# Side-chain substitutions in a minibinder against a Bifidobacterium helix-turn-helix protein

The target was a DNA-binding helix-turn-helix protein from Bifidobacterium, or possibly one domain of it.

Target sequence: MTFQESLSKAIELQRVRLGVSVAEFAERLGITRQYYYELRQNKTLWKIDDLGKIAEALELESVWTLLDMAKHESGLVQNLAV

Starting minibinder sequence: NSPNSELLEKLKSIKQQLNEKLDQIFVQFVEARADPEATEAELRRLLRQMRDVIKAIRRVMRAIRAVERAMQ

Modelled complex:
């Protein structure tokens, strides 16, 4: 799983956990719903410089928390069995 | 093959190479996050490398879209 796919999956899972709609989440980020779906489909890429805003919109404590969630979704760590 | 078709294939190849590089850096980041000896400075350096590769991918994607429009 690529970095962008792992990050997008972590973001979507946290959005769902919060119970925040795609429309509300897109508004928090200042993007359209369509642009969010393009990010989910890997038709465009999340920017590293936006990770702070993304973490804030997901009510996470830090960029590091967000990146740890992406790391978990990647399957690249030593734990290949789920 | 038209010059635009050849350019499009070259741009797609460059995009693929950059995606492979991004994933290599991400593996390094994952390994560094798991390493108790890794410093925050090293982690931030890896993030800057990822940022720079992502910027390059986005430029290539814009170029691909421009060539595709020119072929219509």
């Amino acid at each position: 799983m690529t970095f962008q796919e792992s990050l997008s999956k972590a973001i979507e899972l946290q959005r769902v956990r919060l119970g925040v709609s795609v429309a509300e989440f897109a508004e928090r980020l200042g993007i359209t719903r369509q642009y969010y779906y393009e990010l989910r489909q890997n038709k465009t890429l999340w920017k590293i410089d936006d990770l702070g805003k993304i973490a804030e919109a997901l009510e996470l404590e830090s960029v590091w928390t967000l990146l740890d969630m992406a790391k978990h979704e990647s399957g690249l760590v030593q734990n290949l069995a789920v | 093959n038209s010059p635009n078709s050849e350019l499009l294939e070259k741009l797609k190849s460059i995009k693929q190479q950059l995606n492979e590089k991004l994933d290599q850096i991400f593996v390094q980041f994952v390994e560094a996050r798991a390493d108790p000896e890794a410093t925050e400075a090293e982690l931030r350096r890896l993030l800057r490398q990822m940022r720079d590769v992502i910027k390059a991918i986005r430029r290539v994607m814009r170029a691909i879209r421009a060539v595709e429009r020119a072929m219509q």

All structures and outcomes described here were predicted by computation, and none was measured experimentally.

## Contacts with target Trp64, Leu45 and Asp68

The first candidate carried lysine in place of Arg44, a residue of the binder's second helix that lay against target Trp64. Predicted affinity was lower. Lysine still reached Trp64, but binder Glu40 no longer did, suggesting that positive charge alone could not replace arginine's flat guanidinium group beside the ring.

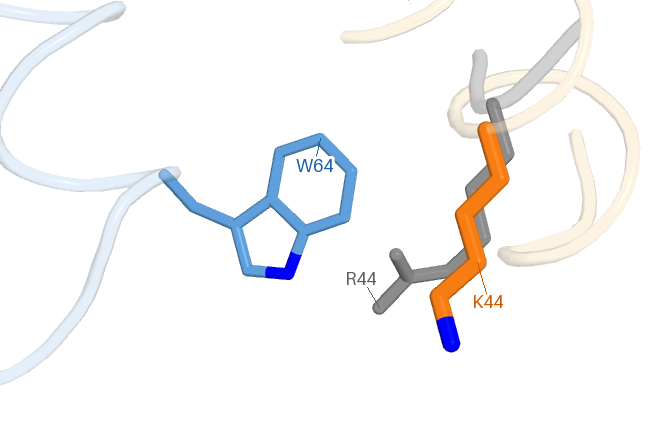
Lysine (orange) in place of binder Arg44 (gray), with target Trp64 in blue. Only one of the repeated predictions is pictured each time, with dashes for its possible hydrogen bonds; the text follows the consensus of the predictions, so the two can differ.

Farther along that helix, glutamate was tried in place of Met61, which touched target Leu45. The substitution was predicted to be damaging. Glutamate made no lasting contact, while binder Ile54 lost target Phe3 and binder Arg58 stopped packing against Leu45. A carboxylate was probably a poor partner for leucine.

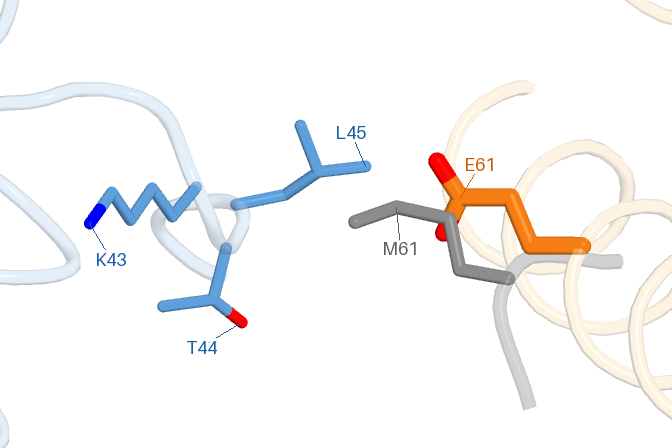
Glutamate in place of Met61, near target Lys43, Thr44 and Leu45.

In the first helix, tyrosine was put in place of Arg33, which formed a salt bridge with target Asp68. Predicted affinity was much lower. The complex could not be modelled reliably, so a poor fit of the rigid ring remained a conjecture.

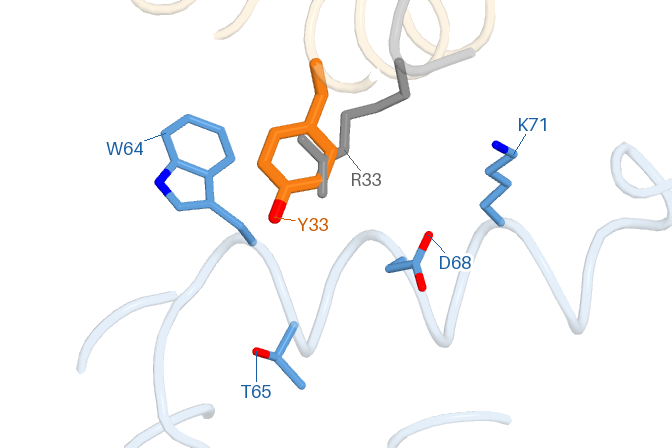
Tyrosine in place of Arg33, with target Trp64, Asp68 and Lys71.

Threonine in place of Met61 changed the same neighbour of target Leu45 as before, and was predicted to be severely damaging. No dependable binding mode emerged. Together with the glutamate result, this suggested a need for a long, nonpolar side chain.

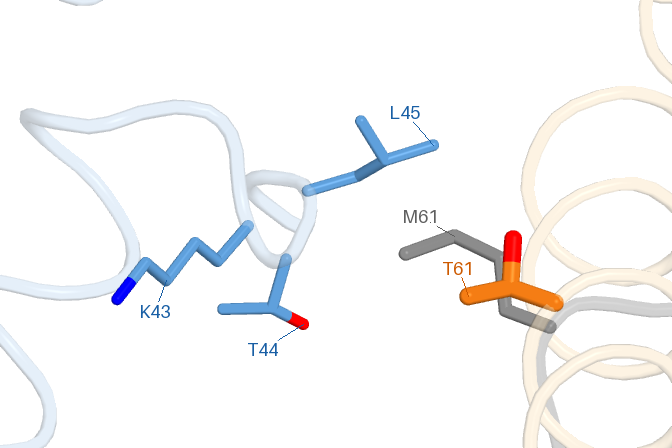
Threonine in place of Met61, beside target Lys43, Thr44 and Leu45.

## The second helix against target Trp64 and Phe3

The next candidate had valine in place of Leu43, another partner of target Trp64. Its predicted affinity was far lower, and its position on the target was uncertain. Valine is shorter than leucine and less favourable in helices, and either property might have contributed.

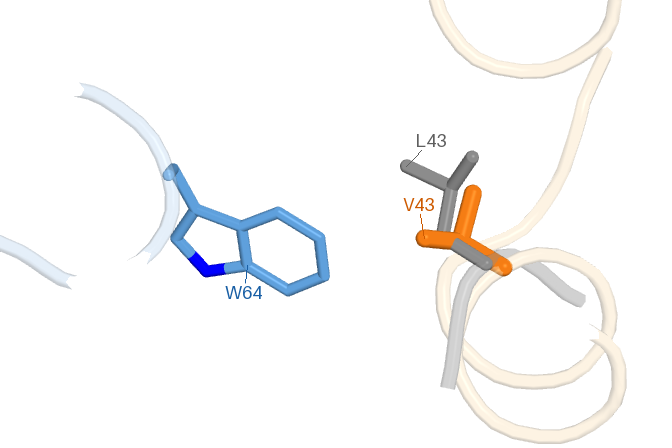
Valine in place of Leu43, overlaid on the earlier design's pose beside target Trp64.

Valine was also tried in place of Ile54, which rested against target Phe3, Leu45 and Ile48. This was predicted to be tolerated, with affinity about unchanged, and was not carried forward. Valine kept Leu45 and Ile48 but lost Phe3. Elsewhere, binder Glu40 lost target Trp64 while binder Phe26 gained target Ala70, perhaps offsetting the losses.

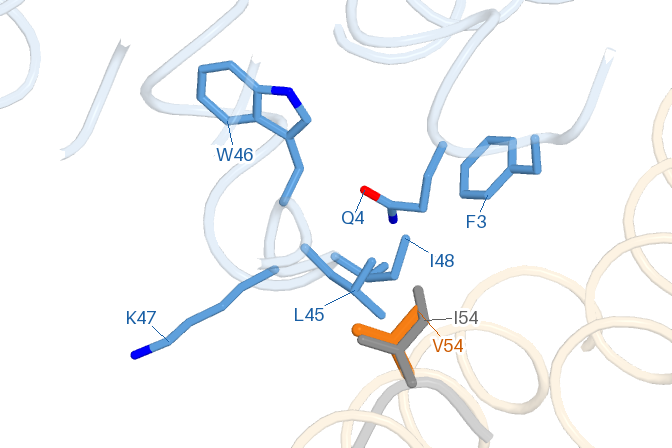
Valine in place of Ile54, among target Phe3, Leu45 and Ile48.

Glutamine in place of Glu40 removed a charge from a side chain touching target Trp64. Predicted affinity was much lower. Glutamine kept that contact, but binder Arg44 lost it, and binder Phe26 exchanged target Ser74 for Ala70 and Lys71. The glutamate may have helped position Arg44, one helical turn away, through charge attraction.

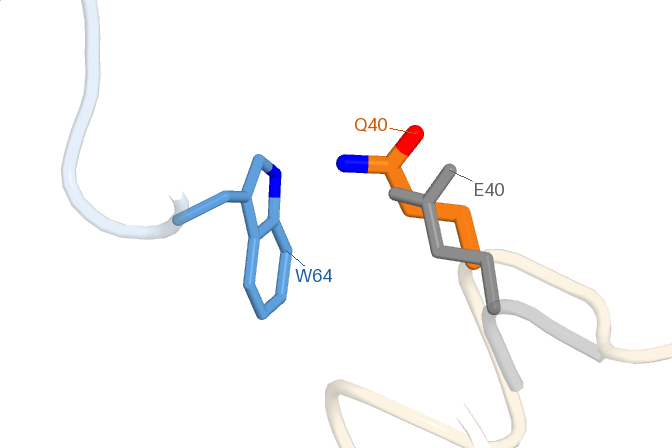
Glutamine in place of Glu40, next to target Trp64.

Leucine in place of Ile54 moved a branch point in the side chain contacting target Phe3, Leu45 and Ile48. The substitution was predicted to be highly damaging, and no reliable complex was obtained. Because the two residues are isomers, shape probably mattered here beyond hydrophobicity alone.

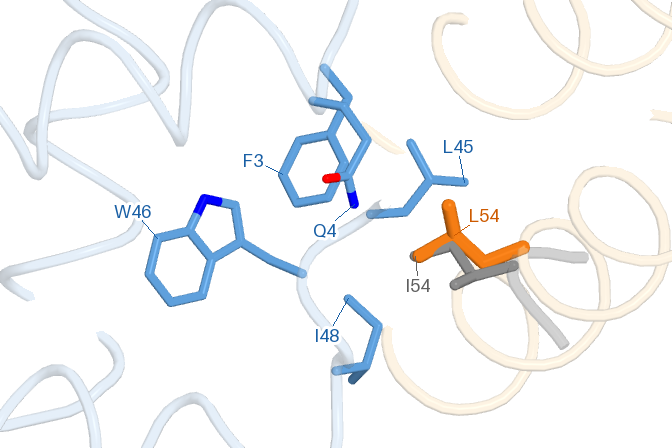
Leucine in place of Ile54, with target Phe3, Leu45 and Ile48.

## The target surface from Trp64 to Leu80

Still on the starting sequence, methionine was introduced in place of Arg33, the salt-bridge partner of target Asp68. It was predicted to be advantageous, and this candidate became the working design. Methionine lay against target Leu67, Asp68 and Lys71, and binder Phe26 gained target Thr2. Meanwhile, binder Asp23 lost both Thr2 and its hydrogen bond to the target Phe3 backbone, and binder Met50 lost target Ile48. A flexible, uncharged chain probably fitted the leucine and the hydrocarbon part of the lysine better than either charged arginine or rigid tyrosine.

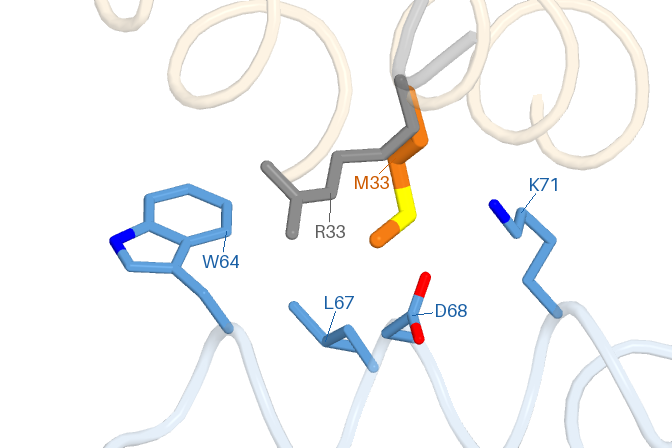
Methionine in place of Arg33, with target Trp64, Leu67, Asp68 and Lys71.

With Met33 retained, tyrosine was put in place of Arg44, which bordered target Trp64. Predicted affinity was far lower. Tyrosine only grazed the tryptophan, and binder Phe26 lost target Thr2. The ring seemed unable to reproduce the fit of the longer, more flexible arginine.

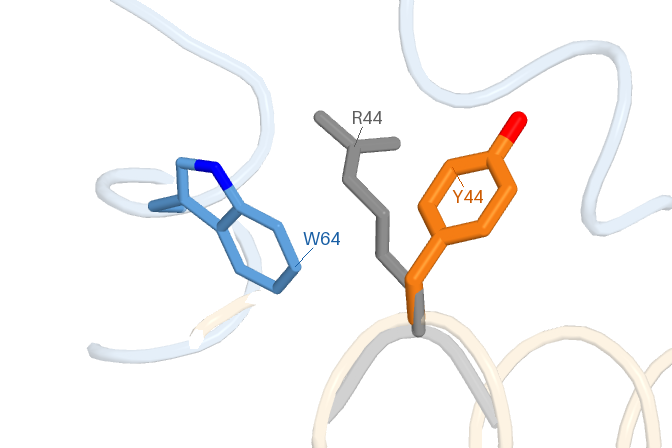
Tyrosine in place of Arg44, beside target Trp64.

Isoleucine was then tried in place of Ala34, a first-helix residue with no persistent target contact. Predicted affinity was higher, and Ile34 joined Met33 in the working design. The new side chain reached target Leu80, probably extending the hydrophobic interface across a gap that alanine was too small to bridge.

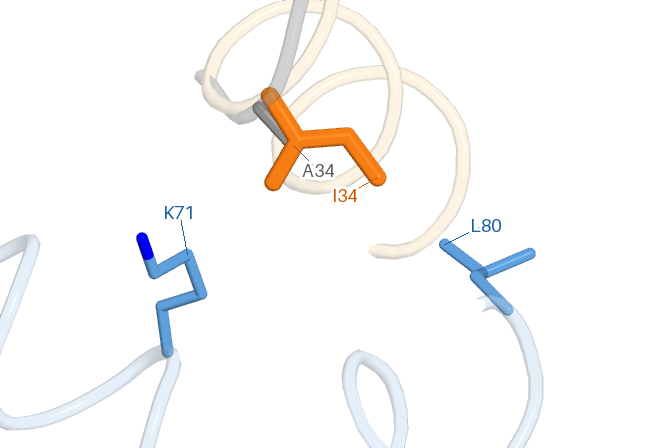
Isoleucine in place of Ala34, near target Lys71 and Leu80.

Tyrosine in place of Arg44, the neighbour of target Trp64, was examined again in this new background. It was predicted to be damaging, though by a smaller margin than before. Tyrosine now rested on Trp64 and binder Asp23 regained target Thr2, but binder Glu40 lost Trp64. As with lysine, the substitution may have disturbed the joint arrangement of Glu40 and Arg44.

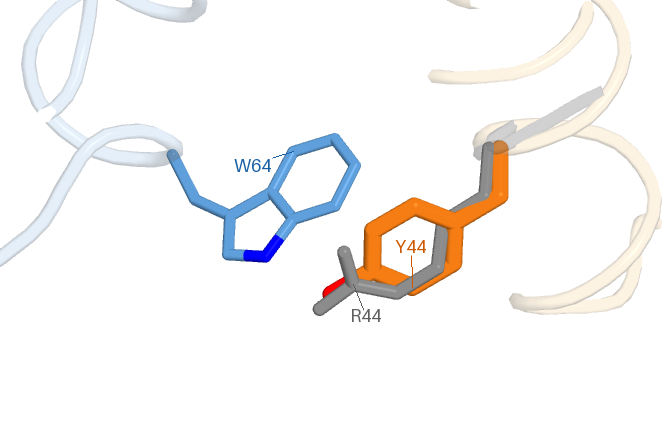
Tyrosine in place of Arg44 in the Ile34 background, with target Trp64.

## Target contacts along both binder helices

Valine in place of Ile54 also recurred, at the position facing target Phe3, Leu45 and Ile48. This time predicted affinity was lower. Valine again lost Phe3, and binder Glu40 and Met61 lost target Trp64 and Leu45, respectively. Binder Leu22, Asp23 and Leu47 gained target Phe3, Thr2 and Ile48, in that order. Reduced cover of Leu45 might have mattered, but the contacts did not clearly explain why valine had been tolerated earlier.

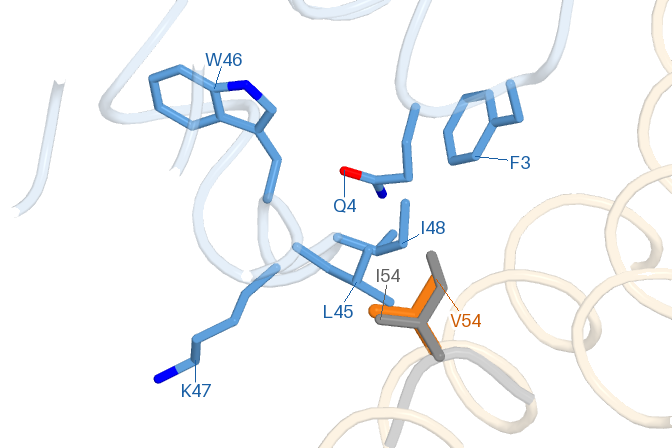
Valine in place of Ile54, shown with target Phe3, Leu45 and Ile48.

Another candidate carried tyrosine in place of Ile34, which touched target Leu80. It had much lower predicted affinity and no well-defined bound arrangement. Isoleucine's advantage over alanine therefore seemed to reflect a nonpolar group of suitable size, since further bulk did not help.

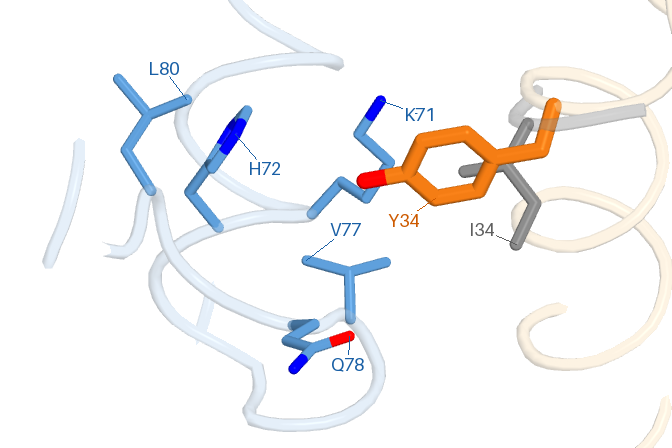
Tyrosine in place of Ile34, near target Lys71, Val77 and Leu80.

Glutamine was put in place of Val30, which in the working design sat among target Lys71, Leu76 and Leu80. The substitution was predicted to be strongly damaging. The binder could not be placed with confidence, possibly because a longer, polar side chain was ill suited to the space beside the leucines.

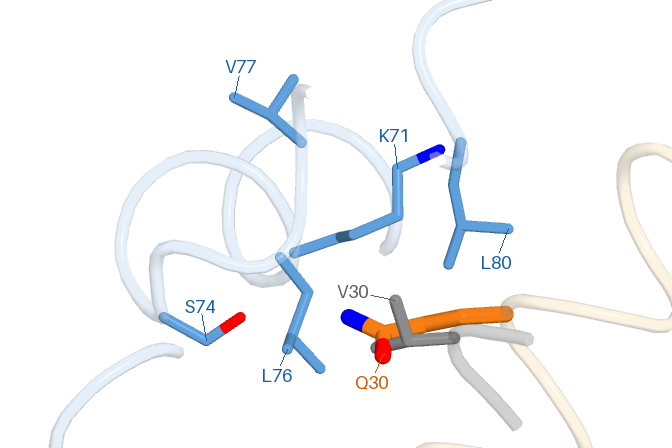
Glutamine in place of Val30, among target Lys71, Leu76 and Leu80.

Leucine in place of Phe26 removed a ring that spanned target Thr2, Phe3, Ser6, Ser74 and Leu76. Predicted affinity was far lower, and the binding geometry was unresolved. Leucine probably lacked the breadth to engage the target's amino-terminal segment and the region around Ser74 together.

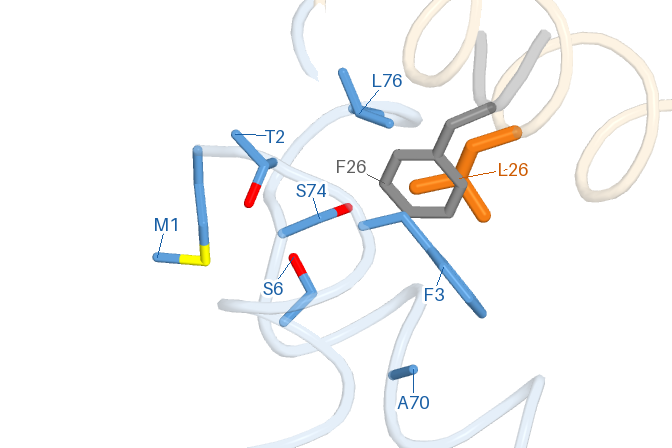
Leucine in place of Phe26, with target Thr2, Phe3, Ser6, Ser74 and Leu76.

Glutamate in place of Arg44 reversed a charge adjoining target Trp64. This was predicted to be severely damaging, leaving no trustworthy structure to inspect. Like lysine and tyrosine, glutamate lacked the guanidinium group, and it may also have repelled binder Glu40.

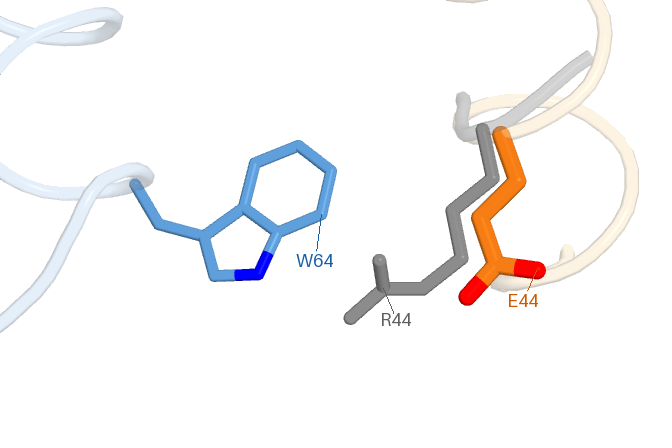
Glutamate in place of Arg44, alongside target Trp64.

Valine was tried in place of Leu47, which contacted target Trp64 and Leu67. Predicted affinity was much lower, with no convincing placement on the target. As at binder position 43, shorter reach or poorer helix formation was a plausible cause.

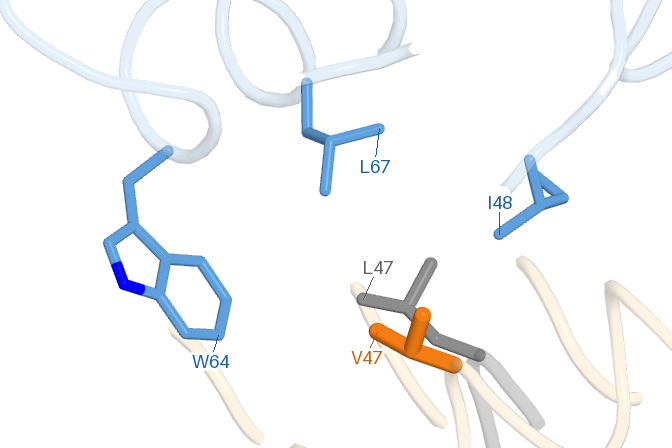
Valine in place of Leu47, with target Ile48, Trp64 and Leu67.

## The interface as a whole

The best design carried methionine in place of Arg33 and isoleucine in place of Ala34. Its predicted affinity was much higher than that of the starting design, and its interface was modelled with confidence.

Final sequence: NSPNSELLEKLKSIKQQLNEKLDQIFVQFVEAMIDPEATEAELRRLLRQMRDVIKAIRRVMRAIRAVERAMQ

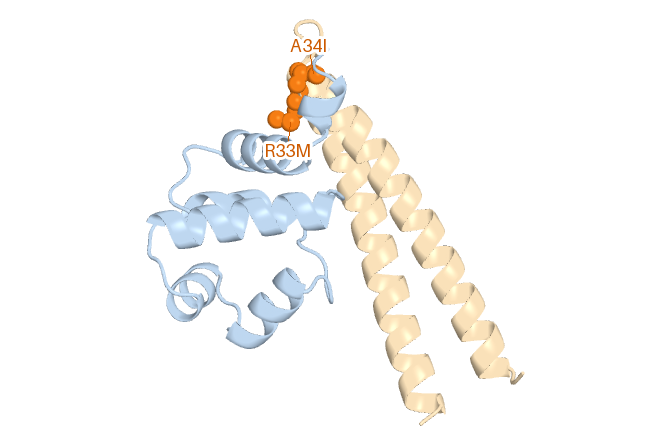
The final complex, with the target in pale blue, the binder in pale orange, and binder Met33 and Ile34 as orange spheres.

On the binder's first helix, the predictions favoured a nonpolar face: a broad aromatic ring at 26 for target Phe3 and Leu76, compact valine at 30, flexible methionine at 33 for target Leu67 and Lys71, and isoleucine at 34 for target Leu80. On the second, they favoured leucines at 43 and 47 with the Glu40 and Arg44 pair around target Trp64, isoleucine at 54 for target Phe3, Leu45 and Ile48, and methionine at 61 for Leu45.

The predictions disfavoured tyrosine at binder positions 33 and 34, polar residues at 30 and 61, smaller side chains at 26, 43 and 47, and every tested replacement of Glu40 or Arg44. At 54 they weighed heavily against leucine and at best tolerated valine, suggesting that this target required closely matched side-chain shapes as well as a hydrophobic surface.